Interviewer: The target is a DUF2185 domain-containing protein from Bacteroidota, possibly one domain of it: MNKKNFQEPLDTAVITTKYIVFGNSPILYVFHDEDGVWQFHGPEENINEDDAAIIRLDEMIKIDDSILSVSDLPVGWQAMRKDIYSDWRIVSPY

The starting nanobody, numbered sequentially, is: QVQLVESGGGLVQAGGSLRLSCAASGSIADMLRVGWYRQAPGKQRELVAAISLSGTIYYADSVKGRFTLSRDNAKNTVYLQMNSLKPEDTAVYYCNVRDGVDYWGQGTQVTVSS

Co-folded model of the target and the binder:
């Protein structure tokens, strides 16, 4: 009964990587940017514009619905985890 | 369970074109990913082109501008139009769909002669 949901509509555009959408990379980092944009990243370092992908929030949830547990992450905050079996660690910008 | 059958492979001279088709036994409209991989002898299987559930399309750099991915949801069929083929495109091409798990076809051989 306490399942968290994103405040944003399910058709909201989110930023992720081609390694998550088209590869097998796990979601390990979640950012709720200061401008309100959500980003989802895997273990890959040095992501550039060619590695980015823009998809709908509902597709992101379908890829891995464990991101729902951090859907209440405040603007400017981030969450990270060691692997998909670990709990999220919440990181304040402060 | 989704079964995938590829067709349209064959032998073609460099600079030529082929159109690959992949017929699915069930609906592919809600798949997280629909597309094509290829594997050349002695090499790892690589993603060639795919379309995500949101409609975002990926092309490998080596095929961008030459290959076009499309699909016909009414026929549960995925197409790969391959133009300006090069000997380096020689591989077995595999249709792939994903929805929690990956489904694969048996593959179709594409051979590009110089």
């Amino acid at each position: 009964m306490n399942k968290k949901n994103f405040q944003e509509p399910l058709d909201t555009a989110v930023i992720t990587t081609k390694y998550i959408v088209f590869g097998n990379s796990p979601i390990l980092y979640v950012f709720h940017d200061e401008d309100g944009v959500w980003q989802f990243h895997g273990p890959e370092e040095n992501i550039n514009e060619d590695d980015a992908a823009i998809i709908r929030l509902d597709e992101m949830i379908k890829i891995d619905d464990s991101i729902l547990s951090v859907s209440d992450l405040p603007v400017g905050w981030q969450a990270m985890r060691k692997d998909i079996y670990s709990d999220w660690r919440i990181v304040s910008p402060y | 369970q989704v079964q995938l059958v590829e067709s349209g492979g064959g032998l073609v001279q460099a600079g030529g074109s082929l159109r690959l088709s992949c017929a699915a036994s069930g609906s592919i409209a809600d798949m997280l990913r629909v597309g094509w991989y290829r594997q050349a002898p002695g090499k790892q299987r690589e993603l060639v082109a795919a379309i995500s559930l949101s409609g975002t399309i990926y092309y490998a750099d080596s095929v961008k501008g030459r290959f076009t991915l499309s699909r016909d949801n009414a026929k549960n069929t995925v197409y790969l139009q391959m133009n300006s083929l090069k000997p380096e495109d020689t591989a077995v091409y595999y249709c792939n769909v994903r929805d929690g798990v990956d489904y694969w076809g048996q593959g179709t051989q594409v051979t590009v002669s110089s």

Designer: Every structure and binding outcome here is computed, and none is measured.

Interviewer: The first step puts isoleucine in place of Leu32, methionine in place of Ser54 and asparagine in place of Arg98. On the target, Leu32 rests against Lys62 and Ile63, Ser54 hydrogen-bonds to Arg56 and Glu59, and Arg98 to Gly23 and Asn24. Which way does affinity move?

Designer: Sharply downward, in the prediction, and no reliable pose emerges. All three binding loops change together, so the cause is unclear.

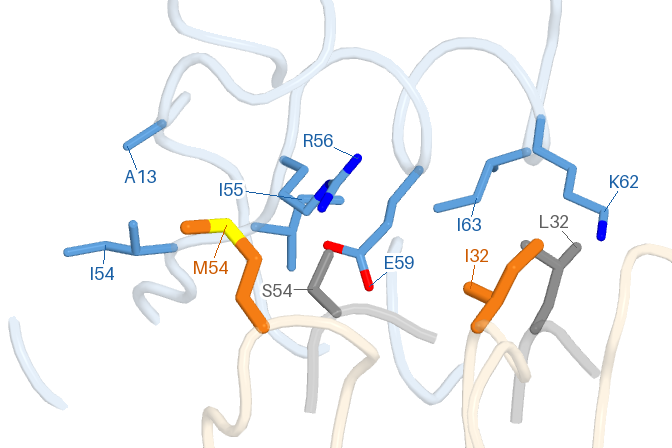
Methionine at 54 and isoleucine at 32 near target Arg56, Glu59, Lys62 and Ile63, with old side chains gray, new ones orange and target residues blue. In every panel, a dashed line is a polar contact in that particular model; the text counts only contacts that most of the models share.

Interviewer: Take lysine in place of Arg33, proline in place of Thr56 and threonine in place of Tyr58. All three original residues touch target Phe22. Bad news for binding?

Designer: Yes, predicted binding suffers badly, with no dependable placement. Disturbing so much around one aromatic ring may be the cause.

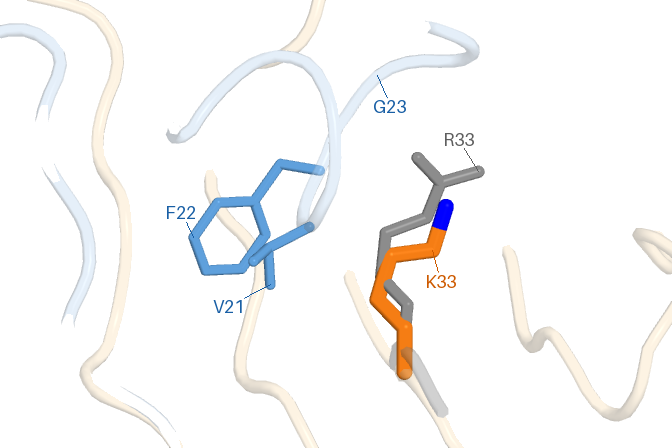
Lysine at 33, overlaid on the earlier pose, near target Val21, Phe22 and Gly23.

Interviewer: Try glutamate in place of Asp30, alanine in place of Leu53 and asparagine in place of Arg98. The originals hydrogen-bond to target Lys62, Glu59 and Asn24, respectively. Do we lose affinity?

Designer: Yes, predicted affinity falls steeply and the pose is uncertain. Alanine offers less packing surface, but its effect isn't isolated.

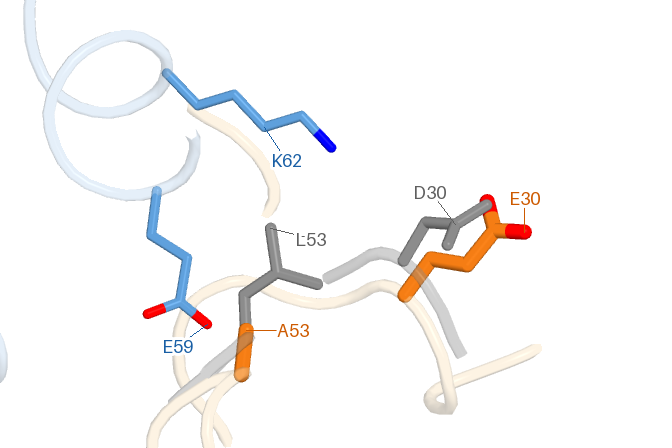
Alanine at 53 and glutamate at 30 near target Glu59 and Lys62.

Interviewer: How would you categorise tryptophan in place of both Leu32 and Thr56, with phenylalanine in place of Ile51? Leu32 meets target Lys62 and Ile63, Thr56 meets Phe22 and Ile54, and Ile51 grazes Phe22.

Designer: Strongly affinity-reducing, as modelled, without a credible pose. Three large rings may overcrowd the interface.

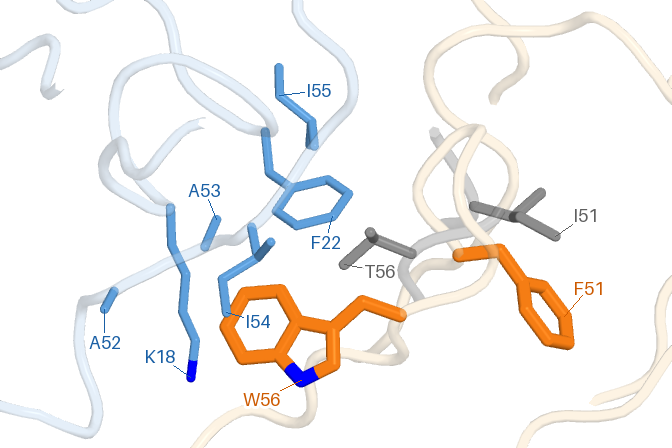
Tryptophan at 56 and phenylalanine at 51 near target Phe22 and Ile54.

Interviewer: What about tryptophan in place of Asp30, valine in place of Ser52 and tyrosine in place of Leu53? Asp30's backbone bonds to target Lys62, the other two to Glu59, and Ser52 also touches Phe22. Up or down?

Designer: Far down, by prediction, with no settled pose. Added bulk near the target's helices could be responsible.

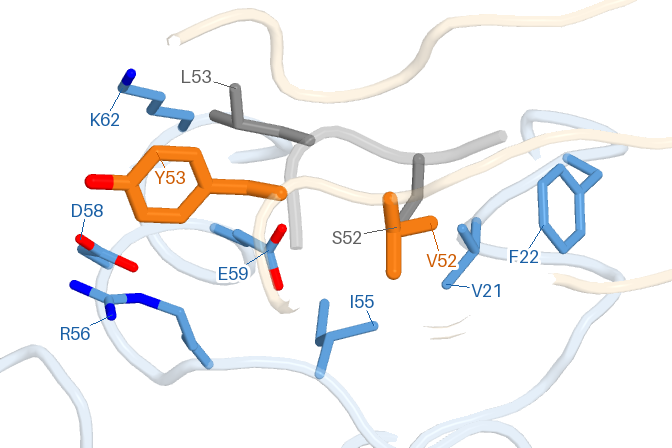
Valine at 52 and tyrosine at 53 near target Phe22 and Glu59.

Interviewer: Is isoleucine in place of Tyr58, which lies against target Phe22, bad news?

Designer: Yes, computed binding suffers greatly and the pose becomes unreliable. This mutation stands alone, so Tyr58 matters. Its flat ring probably covers Phe22 in a way a branched chain cannot.

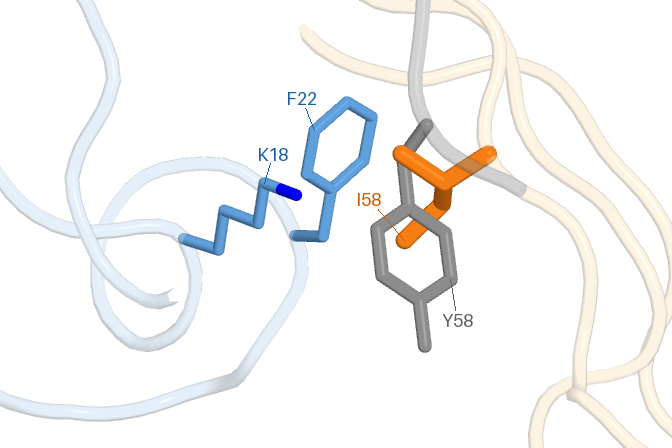
Isoleucine at 58 near target Lys18 and Phe22.

Interviewer: Consider tryptophan in place of Leu32, arginine in place of Ser54 and leucine in place of Ile57. The old residues touch target Lys62 and Ile63, bond to Arg56 and Glu59, and brush Phe22, respectively. Does affinity drop?

Designer: Yes, heavily, in a prediction that yields no trustworthy pose. The new arginine might crowd or repel target Arg56, though the tryptophan is also suspect.

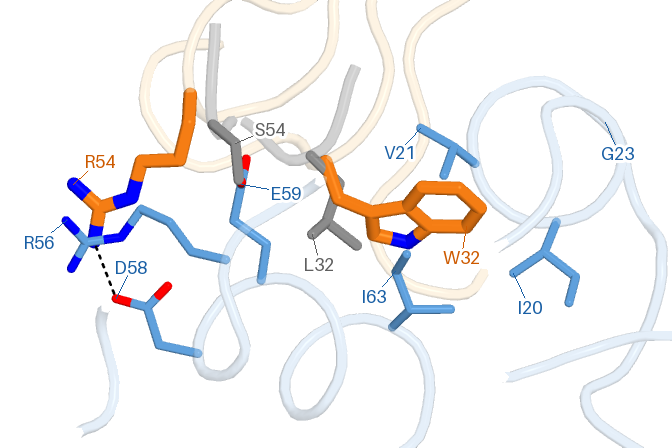
Arginine at 54 and tryptophan at 32 near target Arg56, Glu59 and Ile63.

Interviewer: Categorise methionine in place of Asp30, tryptophan in place of Thr56 and phenylalanine in place of Tyr58. Asp30 bonds to target Lys62, and the others flank Phe22.

Designer: Strongly affinity-reducing in the model, with no convincing placement. Phenylalanine keeps the ring, but with two accompanying mutations we can't tell whether tyrosine's hydroxyl matters.

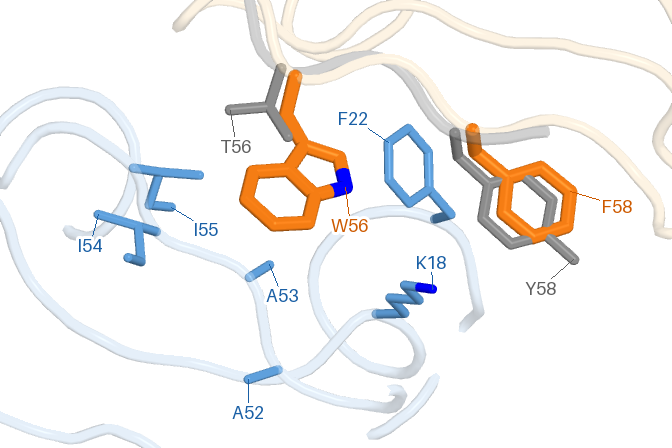
Tryptophan at 56 and phenylalanine at 58 near target Lys18, Phe22 and Ile54.

Interviewer: Arg98, in CDR3, hydrogen-bonds to target Asn24 and the backbone of Gly23. Where does affinity go with histidine in place of Arg98?

Designer: Upward, in the prediction, and this becomes the working design. Histidine only brushes Asn24, while the binder's Arg33 gains a hydrogen bond to that residue and Leu53 loses its backbone bond to target Glu59. The shorter side chain may let its neighbours settle, but the contacts don't clearly explain the gain.

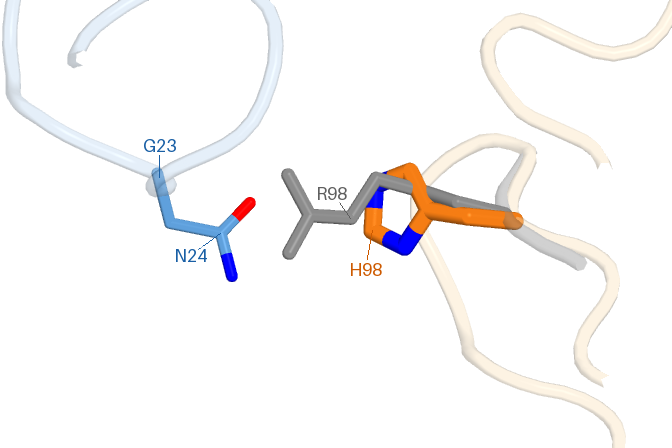
Histidine at 98 near target Gly23 and Asn24.

Interviewer: Now take asparagine in place of Arg33, leucine in place of Val34 and threonine in place of Ile57. Arg33 touches target Phe22 and bonds to Asn24 and Val21's backbone. Val34 has no steady contact, and Ile57 grazes Phe22. Bad news?

Designer: No, good news: predicted binding rises, and all three join the working design. Asn33 keeps the Val21 bond and Phe22 packing but drops Asn24. Leu34 has no steady contact either, and Thr57 skims target Lys18 and Phe22. A compact amide may hold that backbone bond with less flexibility to give up, though the credit can't be divided.

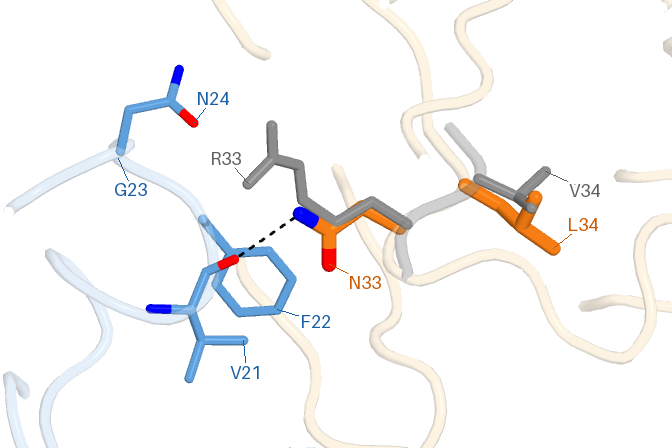
Asparagine at 33 and leucine at 34, shown with target Val21, Phe22 and Asn24.

Interviewer: Suppose we put serine in place of Ala50, valine in place of Ser52 and leucine in place of Thr56. All three touch target Phe22, while Ser52 also bonds to Glu59 and Thr56 to Ile54's backbone. Do we lose affinity?

Designer: Yes, a large predicted loss, with no firm pose. Valine at 52 has now appeared in two poor variants, so its branching may fit badly.

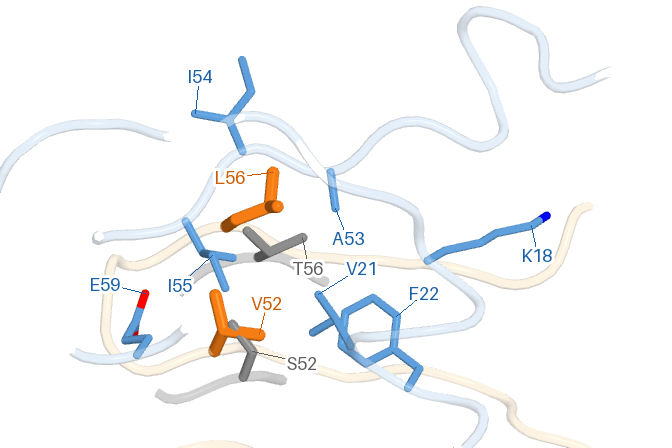
Valine at 52 and leucine at 56 near target Phe22, Ile54 and Glu59.

Interviewer: Categorise valine in place of Ser52 and leucine in place of Thr56, both beside target Phe22, with threonine in place of Val101, which has no lasting contact.

Designer: Strongly affinity-reducing by computation, again without a dependable pose. Suspicion falls on the repeated pair, without separating them.

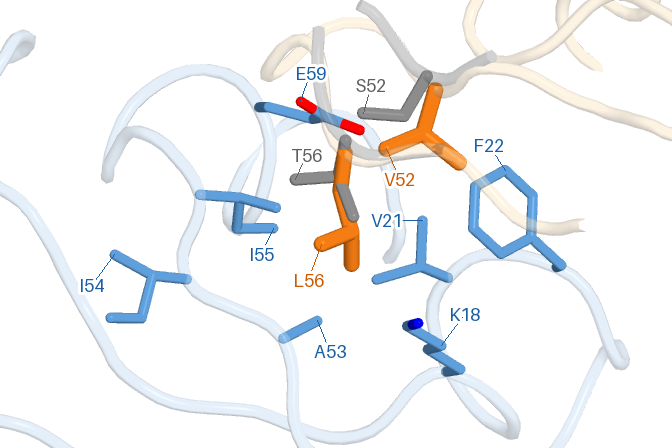
Leucine at 56 and valine at 52, overlaid on the earlier pose, near target Phe22 and Glu59.

Interviewer: Try histidine in place of Asn33, methionine in place of Leu53 and serine in place of Asp99. Asn33 holds target Val21 and Phe22, Leu53 leans on Glu59, and Asp99 forms a salt bridge with Lys62. Which direction?

Designer: Downward, as predicted, so the working design stands. His33 keeps Phe22 but loses the Val21 bond, and Ser99 hardly reaches Lys62. Met53 packs against Glu59 and adds a backbone bond to it, and Thr57 gains one to target Lys18. Those additions apparently don't repay the lost charge pair and hydrogen bond.

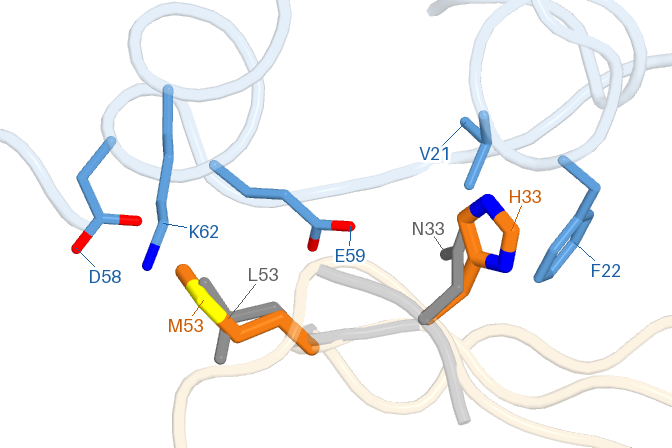
Methionine at 53 and histidine at 33 near target Val21, Phe22 and Glu59.

Interviewer: What of lysine in place of Tyr58 and glutamate in place of both His98 and Asp99? The originals meet target Phe22, Asn24 and Lys62, respectively. Does binding suffer?

Designer: Yes, severely in the prediction, and the pose is unresolved. Losing the ring at 58 could be enough, so we learn little about the glutamates.

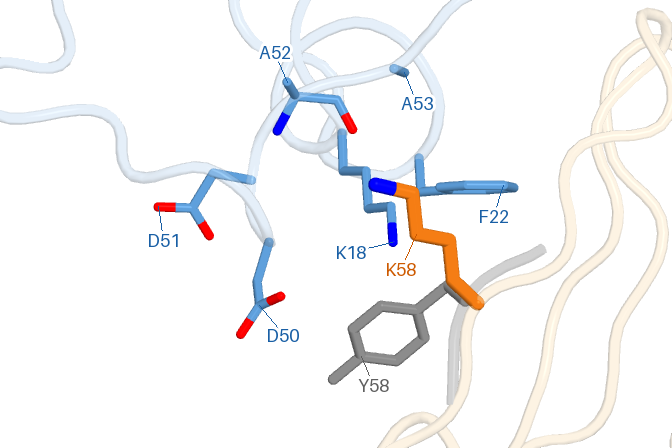
Lysine at 58, overlaid on the earlier pose, near target Lys18, Phe22 and Asp51.

Interviewer: Thr56 touches target Phe22 and bonds to Ile54's backbone. With just leucine in place of Thr56, do we lose affinity?

Designer: No, predicted affinity is about the same, and the working design keeps threonine. Leucine gives up the hydrogen bond but nestles against target Val21, Phe22 and Ala53, seemingly an even trade. That points to valine at 52 in the earlier pairings.

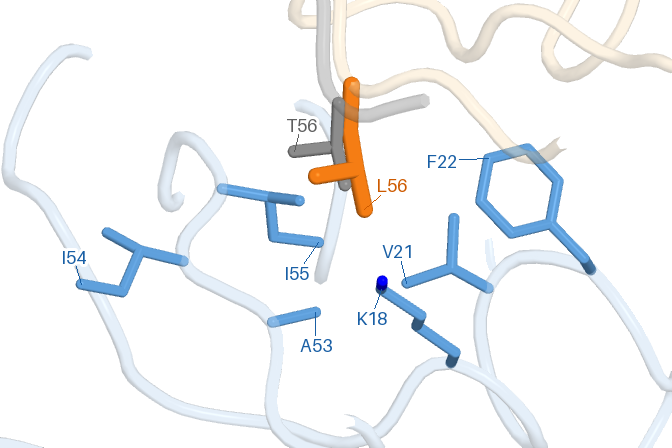
Leucine at 56 near target Val21, Phe22 and Ala53.

Interviewer: Categorise histidine in place of Asp30, serine in place of Ala50 and leucine in place of Ser54. Asp30 bonds to target Lys62, Ala50 touches Phe22, and Ser54 meets Ile55, Arg56 and Glu59.

Designer: Strongly affinity-reducing, as computed, with no reliable placement. Like methionine and arginine, leucine may be too large for position 54, though none is tested alone.

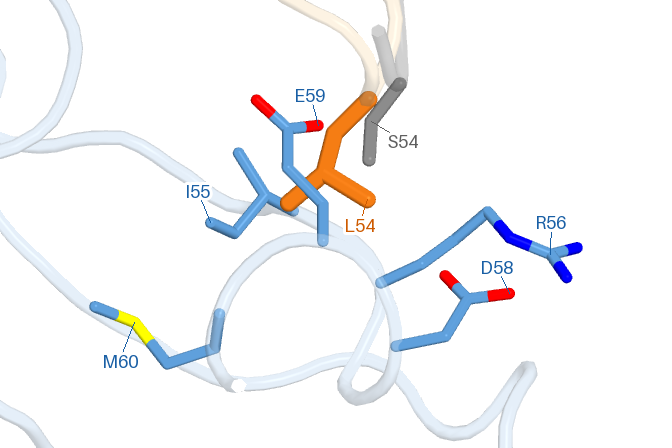
Leucine at 54, overlaid on the earlier pose, near target Ile55, Arg56 and Glu59.

Interviewer: Which way does affinity move with proline in place of Tyr58, the ring against target Phe22?

Designer: Far downward, in the model, leaving no credible pose. Proline removes the aromatic surface and may also distort the binder's strand.

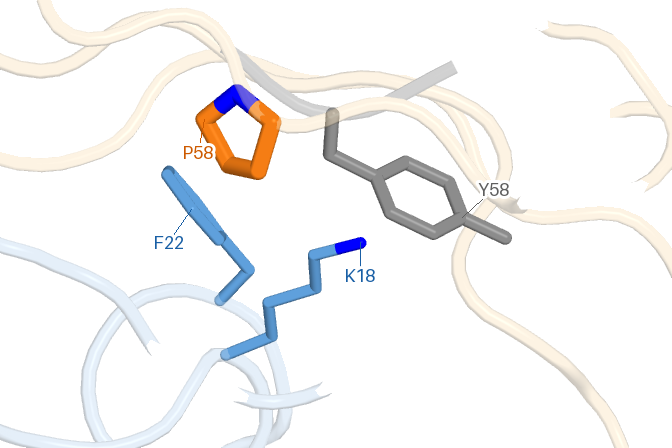
Proline at 58 near target Lys18 and Phe22.

Interviewer: Take serine in place of Ala50, glycine in place of Ser54 and leucine in place of Thr56. Ala50 and Thr56 flank target Phe22, and Ser54 bonds to Arg56 and Glu59. Bad news?

Designer: No, predicted binding rises, and this becomes the working design. Ser50 and Leu56 both press against Phe22, while Gly54 keeps only a backbone bond to Glu59. Elsewhere, the binder's Asp30 and Ser52 lose their bonds to target Lys62 and Glu59, and Asn33 its Phe22 packing. The contacts don't explain the gain. Glycine may ease a tight turn, but only leucine has been tested alone, and it was neutral.

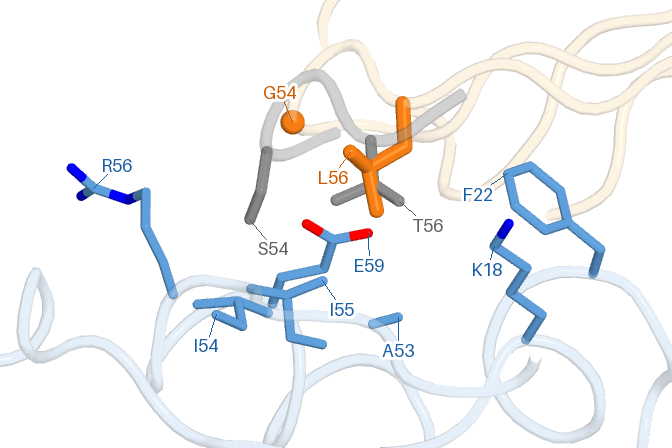
Leucine at 56 and glycine at 54 near target Phe22, Arg56 and Glu59.

Interviewer: Consider methionine in place of Ser52, lysine in place of Gly54 and serine in place of Thr57. Ser52 touches target Phe22, Gly54 bonds to Glu59, and Thr57 skims Phe22. Do we lose affinity?

Designer: Yes, predicted affinity plunges, with no secure pose. Long side chains at 52 and 54 probably lack room.

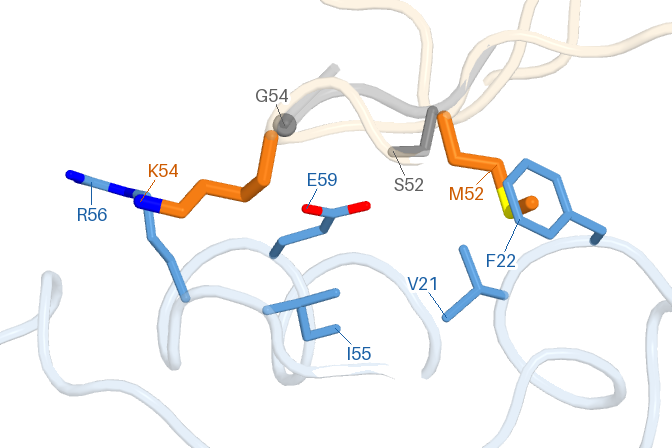
Methionine at 52 and lysine at 54, overlaid on the earlier pose, near target Phe22, Arg56 and Glu59.

Interviewer: Which design comes out best?

Designer: The working design, carrying Asn33, Leu34, Ser50, Gly54, Leu56, Thr57 and His98. It is predicted to bind far better than the start, with a confidently modelled interface: QVQLVESGGGLVQAGGSLRLSCAASGSIADMLNLGWYRQAPGKQRELVASISLGGLTYYADSVKGRFTLSRDNAKNTVYLQMNSLKPEDTAVYYCNVHDGVDYWGQGTQVTVSS

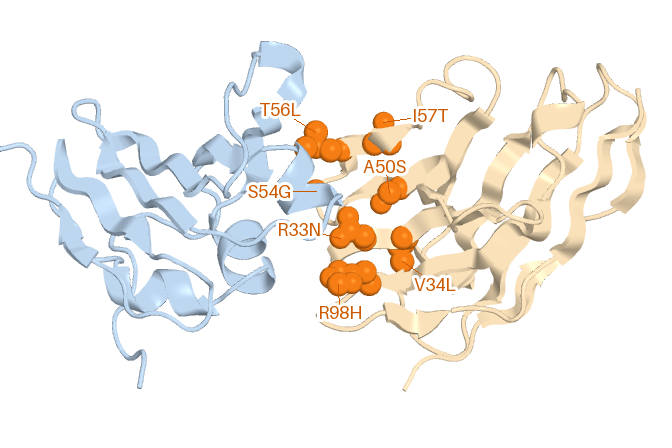
The final complex, with the target pale blue, the binder pale orange and side chains that differ from the start as orange spheres.

Interviewer: What does this target want from a binder?

Designer: The predictions favor surrounding the target's helical Phe22 with the binder's Tyr58, Leu56 and small residues at 50 and 52. Tyr58 has the firmest support, while threonine also serves at 56. On the target's other contacted helix, they favor Leu32 against Lys62 and Ile63, Leu53 against Glu59 and Lys62, Gly54's backbone bonding to Glu59, and acidic Asp99 pairing with Lys62. Compact polar residues complete the interface: Asn33 bonds to target Val21's backbone and, in the final model, His98 to Asn24.

They disfavor losing the ring at 58. More tentatively, because these mutations come in groups, they disfavor anything larger than serine at 52 or 54, tryptophan at 32 or 56, and giving up the salt bridge at 99.